The target is a DUF6455 domain-containing protein from Thalassobaculum.

Target sequence: MLGTRWVEEHSALFGRMAERKGVDWSKVTGPADAIAVRHAVHACLSCRDVAACRTALDAPADTPQDMEFCPNRELFERFTRTG

Starting binder: QLVRMSMRIPLDDFSAEEEVTITLSDGRKLTVKVSVSAKSEEELERVVREIIEEIAREIARELGRKASFDINIHLFKEDDTILVLAFVILRKKQ

All structures and binding changes here are computed predictions, none confirmed by measurement.

## Trial 1: R8E + R91Y

If R8E + R91Y is engineered into the starting binder, the target is predicted to find it a looser partner. Binder R8 forms a salt bridge with target E8, and binder R91 hydrogen-bonds to the backbone of target V28. The variant cannot be placed reliably. Repulsion between two glutamates is a plausible cause, but either substitution could be responsible. The starting design remains the incumbent, the best so far.

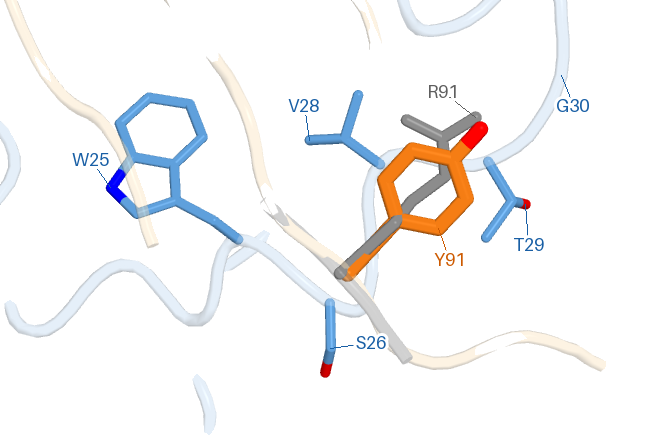
R91Y overlaid on the earlier pose near target S26, V28 and T29, with the old side chain gray, the new one orange and target residues blue. Each close-up shows one of several predicted models, with close polar atoms joined by dashes; the discussion ignores those that don't recur across predictions.

## Trial 2: R4K + L85S + I89Y

We can call R4K + L85S + I89Y a heavy loser for predicted binding. In the incumbent, R4 and L85 meet target S11, while I89 rests against target W25, V28 and V37. No convincing complex emerges for the variant. Serine may supply too little nonpolar surface, or tyrosine too much bulk, but the effects cannot be separated.

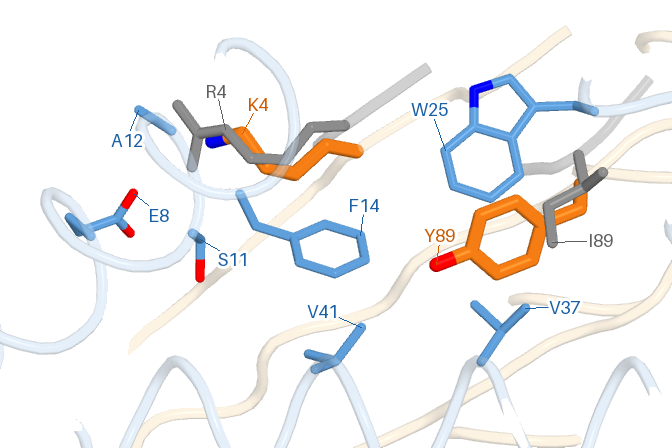
R4K and I89Y near target S11, A12, W25 and V37.

## Trial 3: I89M + R91I

Per the model, I89M + R91I probably leaves recognition of the target intact. Methionine keeps the hydrophobic partners of binder I89, while I91 gives up the backbone hydrogen bond and lies against target T29, G30 and A34. Binder D70 gains a salt bridge with target R38 as binder H74 loses its packing. Gains and losses appear to cancel, and the incumbent stays.

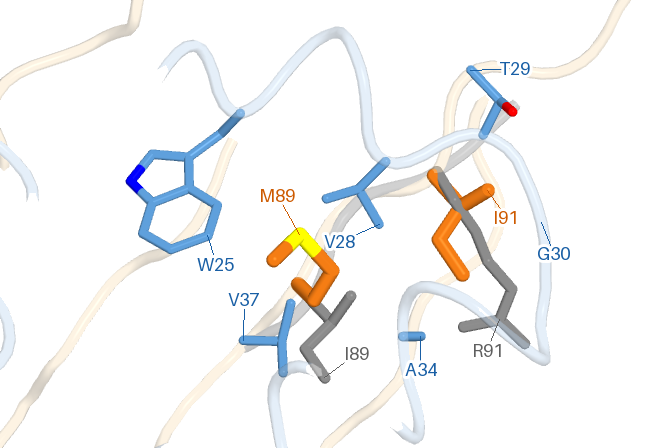
I89M and R91I near target W25, T29, A34 and V37, with the old binder overlaid on the new pose.

## Trial 4: R4V

With R4V built in, the binder is expected to be a far looser partner. The arginine packs against target S11 and A12 and hydrogen-bonds to S11. Short, branched valine cannot make that bond and probably lacks the reach, although the variant's placement is too uncertain to tell.

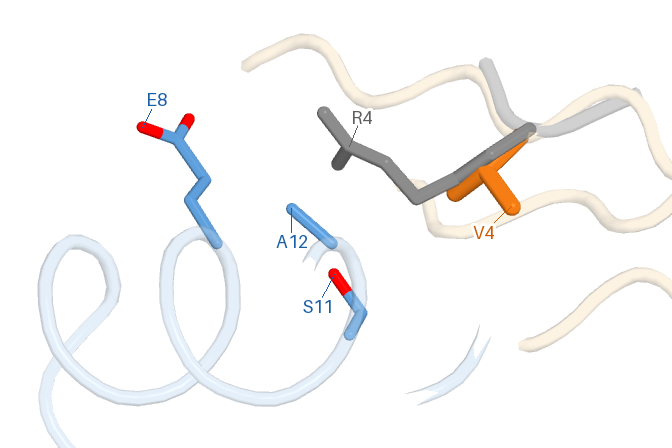
R4V overlaid on the earlier pose beside target E8, S11 and A12.

## Trial 5: S6I + L11S + H74F

S6I + L11S + H74F counts as a predicted winner for binding. Binder I6 packs against target E8, which serine only grazes. Binder F74 keeps histidine's contacts with target R38 and V41 and adds H42, while binder position 11 makes no lasting contact. Added nonpolar surface may explain the gain, and all three substitutions enter the incumbent.

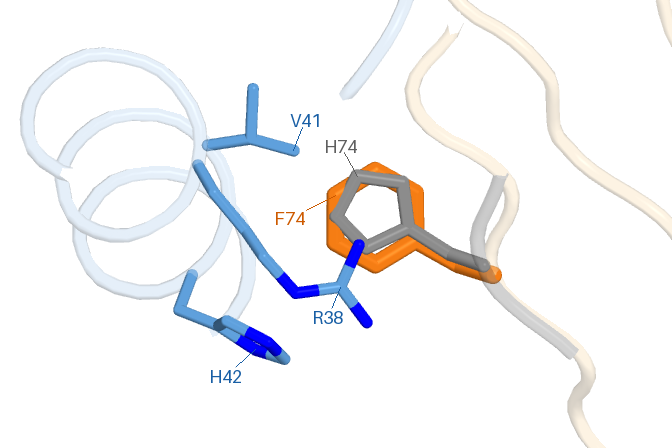
H74F beside target R38, V41 and H42.

## Trial 6: R8E + L85N

By prediction, R8E + L85N probably impairs recognition severely. It removes the salt bridge to target E8 and puts a polar amide where leucine covers target V7 and S11. Either loss could matter, and there is no dependable structure of the new complex to distinguish them.

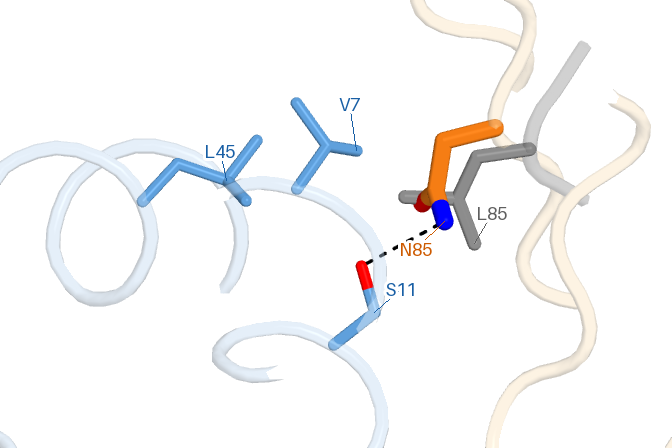
L85N near target V7, S11 and L45.

## Trial 7: E78D

If E78D is introduced, the target is expected to find an essentially unchanged partner. The shorter acid keeps a hydrogen bond to target T4 but loses the bond to its backbone and the packing against target G3 and T4. Those contacts seem to contribute little, and the incumbent keeps E78.

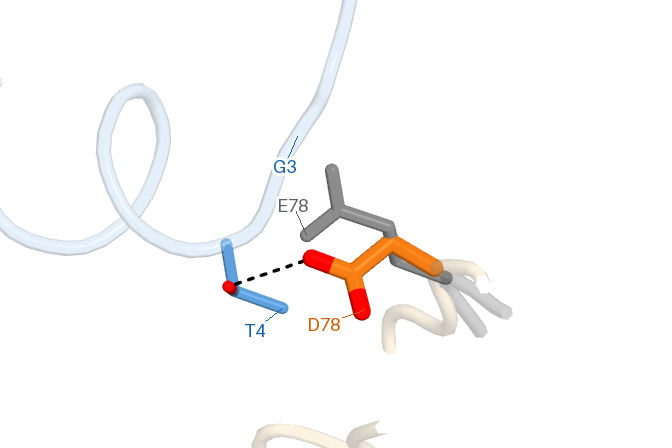
E78D beside target G3 and T4.

## Trial 8: R4F

We can call R4F neutral for predicted binding, and it is not retained. Phenylalanine gives up arginine's hydrogen bonds but keeps contact with target S11 and reaches target F14 and V41. Taken with R4V, this suggests that a large side chain can serve here through either polar bonds or hydrophobic packing.

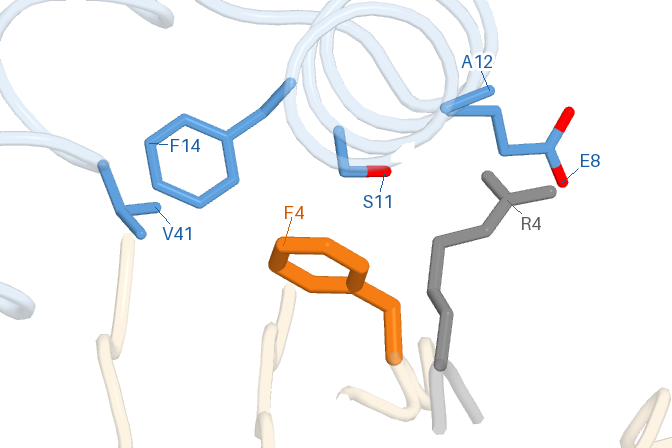
R4F near target S11, F14 and V41.

## Trial 9: E62R

In the model, E62R probably leaves recognition as it is. Neither side chain at this position in the binder's helix makes lasting contact with the target, which may be why the charge reversal is tolerated. The incumbent stands.

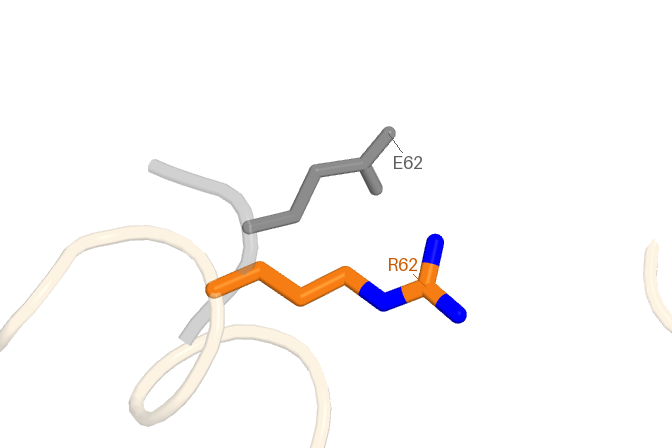
E62R, with no target residue close enough to draw.

## Trial 10: R4Q + I73K + F76K

Engineering in R4Q + I73K + F76K gives a far looser predicted partner, with no trustworthy bound arrangement. The incumbent's R4 hydrogen-bonds to target E8 and S11, its I73 grazes target R38, and its F76 covers target L2, V7 and L45. Shortening position 4 could hurt, as could placing lysines near an arginine and a hydrophobic patch.

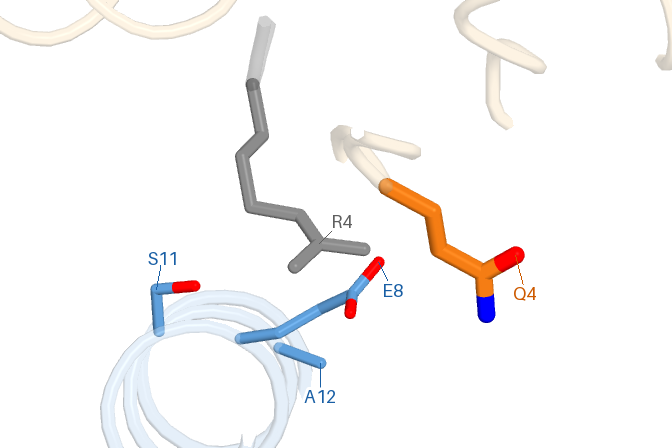
R4Q overlaid on the earlier pose beside target E8, S11 and A12.

## Trial 11: I73V

I73V rates as neutral for modelled binding and is left behind. Isoleucine only brushes target R38, whereas valine hydrogen-bonds to it through the binder's backbone. Such a bond needs no particular side chain, so the missing carbon presumably matters little.

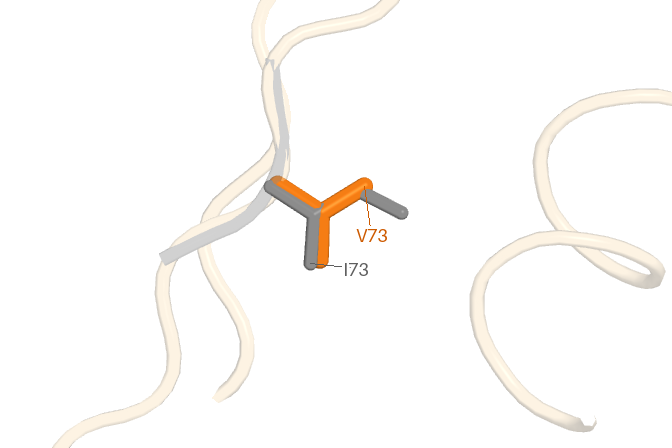
I73V, with no target residue near enough to show.

## Trial 12: Q1M + D70Y

Per the model, Q1M + D70Y probably enhances recognition. Binder position 1 hardly reaches target W25 in either form. Binder D70 only skims target V28, but Y70 lies across target V28, G30 and A34 and hydrogen-bonds to the G30 backbone. A broad ring plausibly suits this loop and helix, though neither substitution is tested alone. Both join the incumbent.

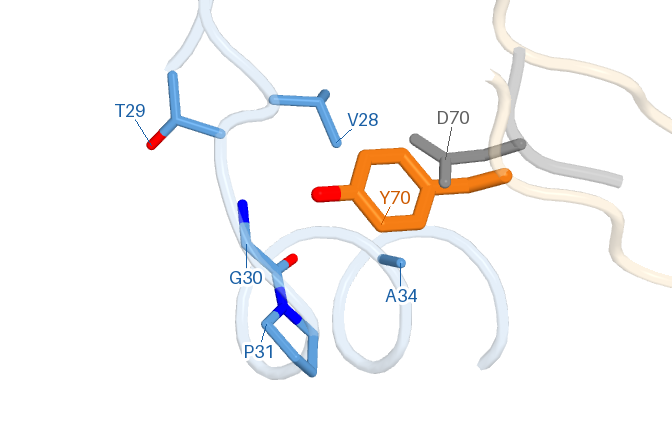
D70Y beside target V28, G30 and A34.

## Trial 13: R8K + E18Q + L83I

If R8K + E18Q + L83I is added, the target is predicted to find a tighter partner. Binder K8 trades the salt bridge with target E8 for packing against target T4. Binder I83 keeps target T4 and V7 and adds G3, while binder position 18 stays out of steady contact. The salt bridge thus appears dispensable. The three share the credit and are carried forward.

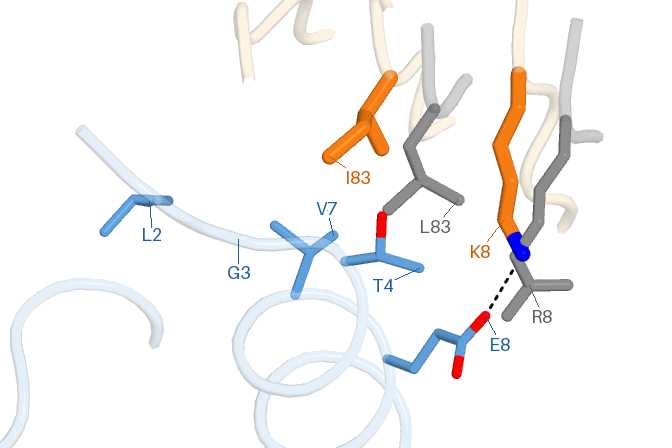
L83I and R8K near target G3, T4, V7 and E8.

## Trial 14: I73L + F76Y + L85Q

We can call I73L + F76Y + L85Q a loser for computed binding, by a wide margin. Binder L73 keeps the backbone bond to target R38, but Y76 loses target V7, Q85 loses target S11 and L45, and binder R4 loses its hydrogen bond. As in trials 2 and 6, a polar residue at position 85 is a suspect.

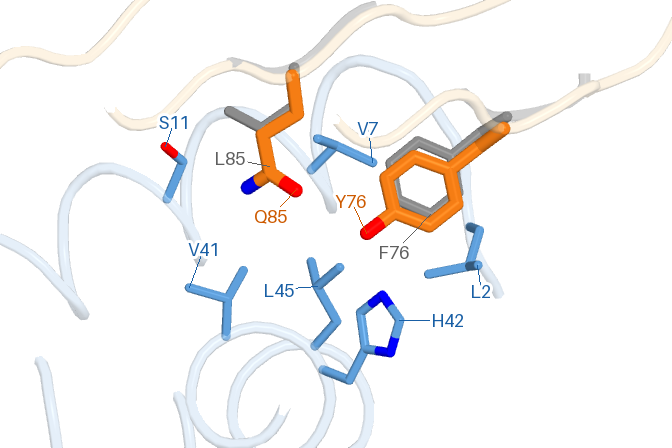
F76Y and L85Q near target L2, V7, S11 and L45.

## Trial 15: K8R + F87Y + R91W

According to the model, K8R + F87Y + R91W probably impairs recognition. Binder R8 regains its salt bridge, and Y87 keeps phenylalanine's packing while bonding to the backbone of target S11. Binder W91 loses target V28, including the backbone bond, and meets target T29. That loss, or the cost of burying a hydroxyl, may outweigh the new polar contacts.

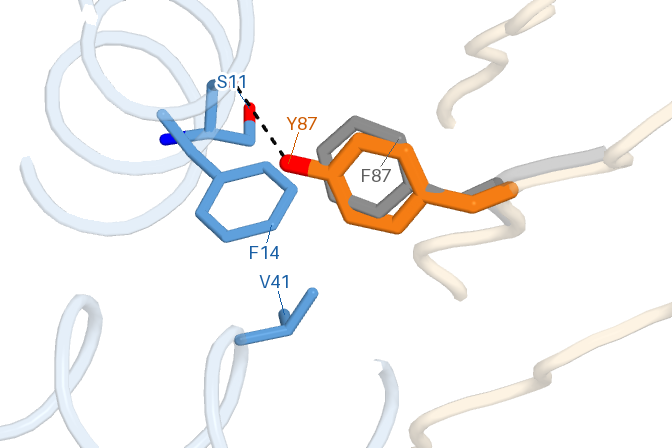
F87Y beside target S11, F14 and V41.

## Trial 16: E78D

Placed in the present incumbent, E78D again gives an essentially unchanged predicted partner. This time aspartate preserves glutamate's packing against target G3 and its hydrogen bonding to target T4. Either acid appears adequate, and E78 stays.

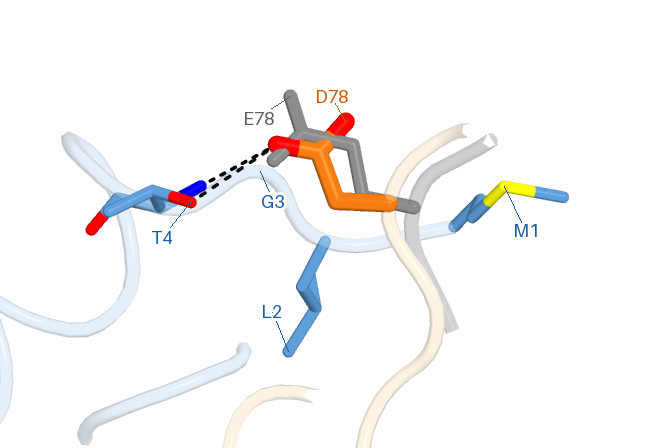
E78D near target M1, L2, G3 and T4.

## Trial 17: L2F + R4N

L2F + R4N counts as a heavy loser for predicted binding. Binder F2 keeps target W25 but exchanges target F14 for G15. Binder N4 scarcely reaches target S11, losing arginine's hydrogen bond and packing. This fits the inferred need for reach at position 4, though losing F14 may also hurt.

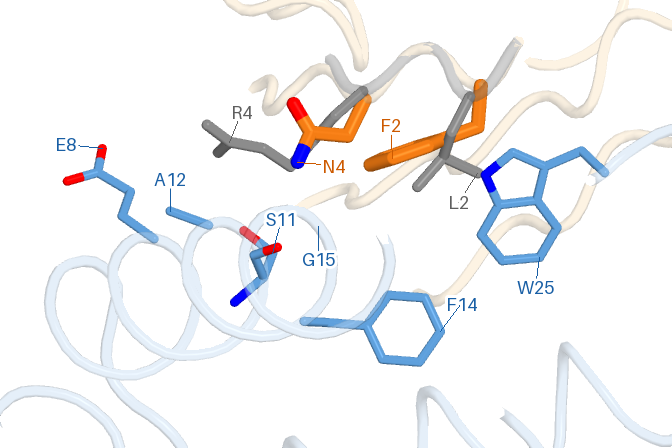
L2F and R4N near target S11, F14, G15 and W25.

## Trial 18: F76Q

Per the model, F76Q probably enhances recognition, and it enters the incumbent. Local contacts do not explain this: phenylalanine covers target L2, V7 and L45, whereas glutamine has no lasting partner. Elsewhere, binder F69 gains target V28, T29 and G30, while binder Y70 loses target G30 and A34. The strand carrying these binder residues may have shifted to a better fit.

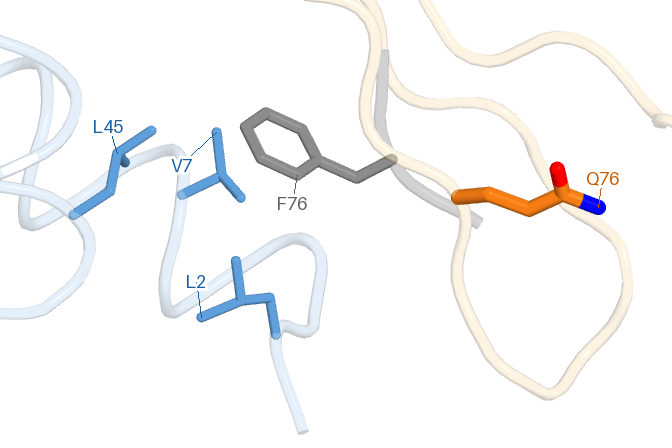
F76Q near target L2, V7 and L45.

## The resulting design

The best design overall comes from trial 18: MLVRMIMKIPSDDFSAEQEVTITLSDGRKLTVKVSVSAKSEEELERVVREIIEEIAREIARELGRKASFYINIFLQKEDDTIIVLAFVILRKKQ

It carries Q1M + S6I + R8K + L11S + E18Q + D70Y + H74F + F76Q + L83I and is predicted to bind far better than the start, with a confidently modelled interface.

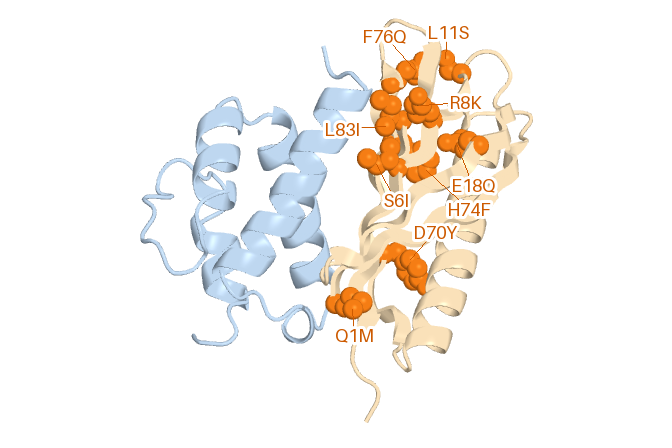
The final complex, with the target pale blue, the binder pale orange and side chains that differ from the start as orange spheres.

The predictions favor a largely hydrophobic sheet laid against the target's helices. On the binder's fifth strand, I83 covers target T4 and V7, L85 covers target V7, S11 and L45, F87 covers target S11, F14 and V41, and I89 covers target W25 and V28. On the first strand, they favor nonpolar L2 and I6, lysine at position 8, and a large residue at position 4, arginine or phenylalanine, that reaches target S11.

The fourth strand seems more adaptable. In the final model, its nonpolar F69, I71, I73 and L75 do the packing in place of Y70, F74 and F76, so the roles of earlier substitutions need rechecking after each change.

The predictions argue against a short side chain at binder position 4. Less firmly, because these appear only in combinations, they also disfavor a polar residue at position 85 and an acid at position 8, near target E8.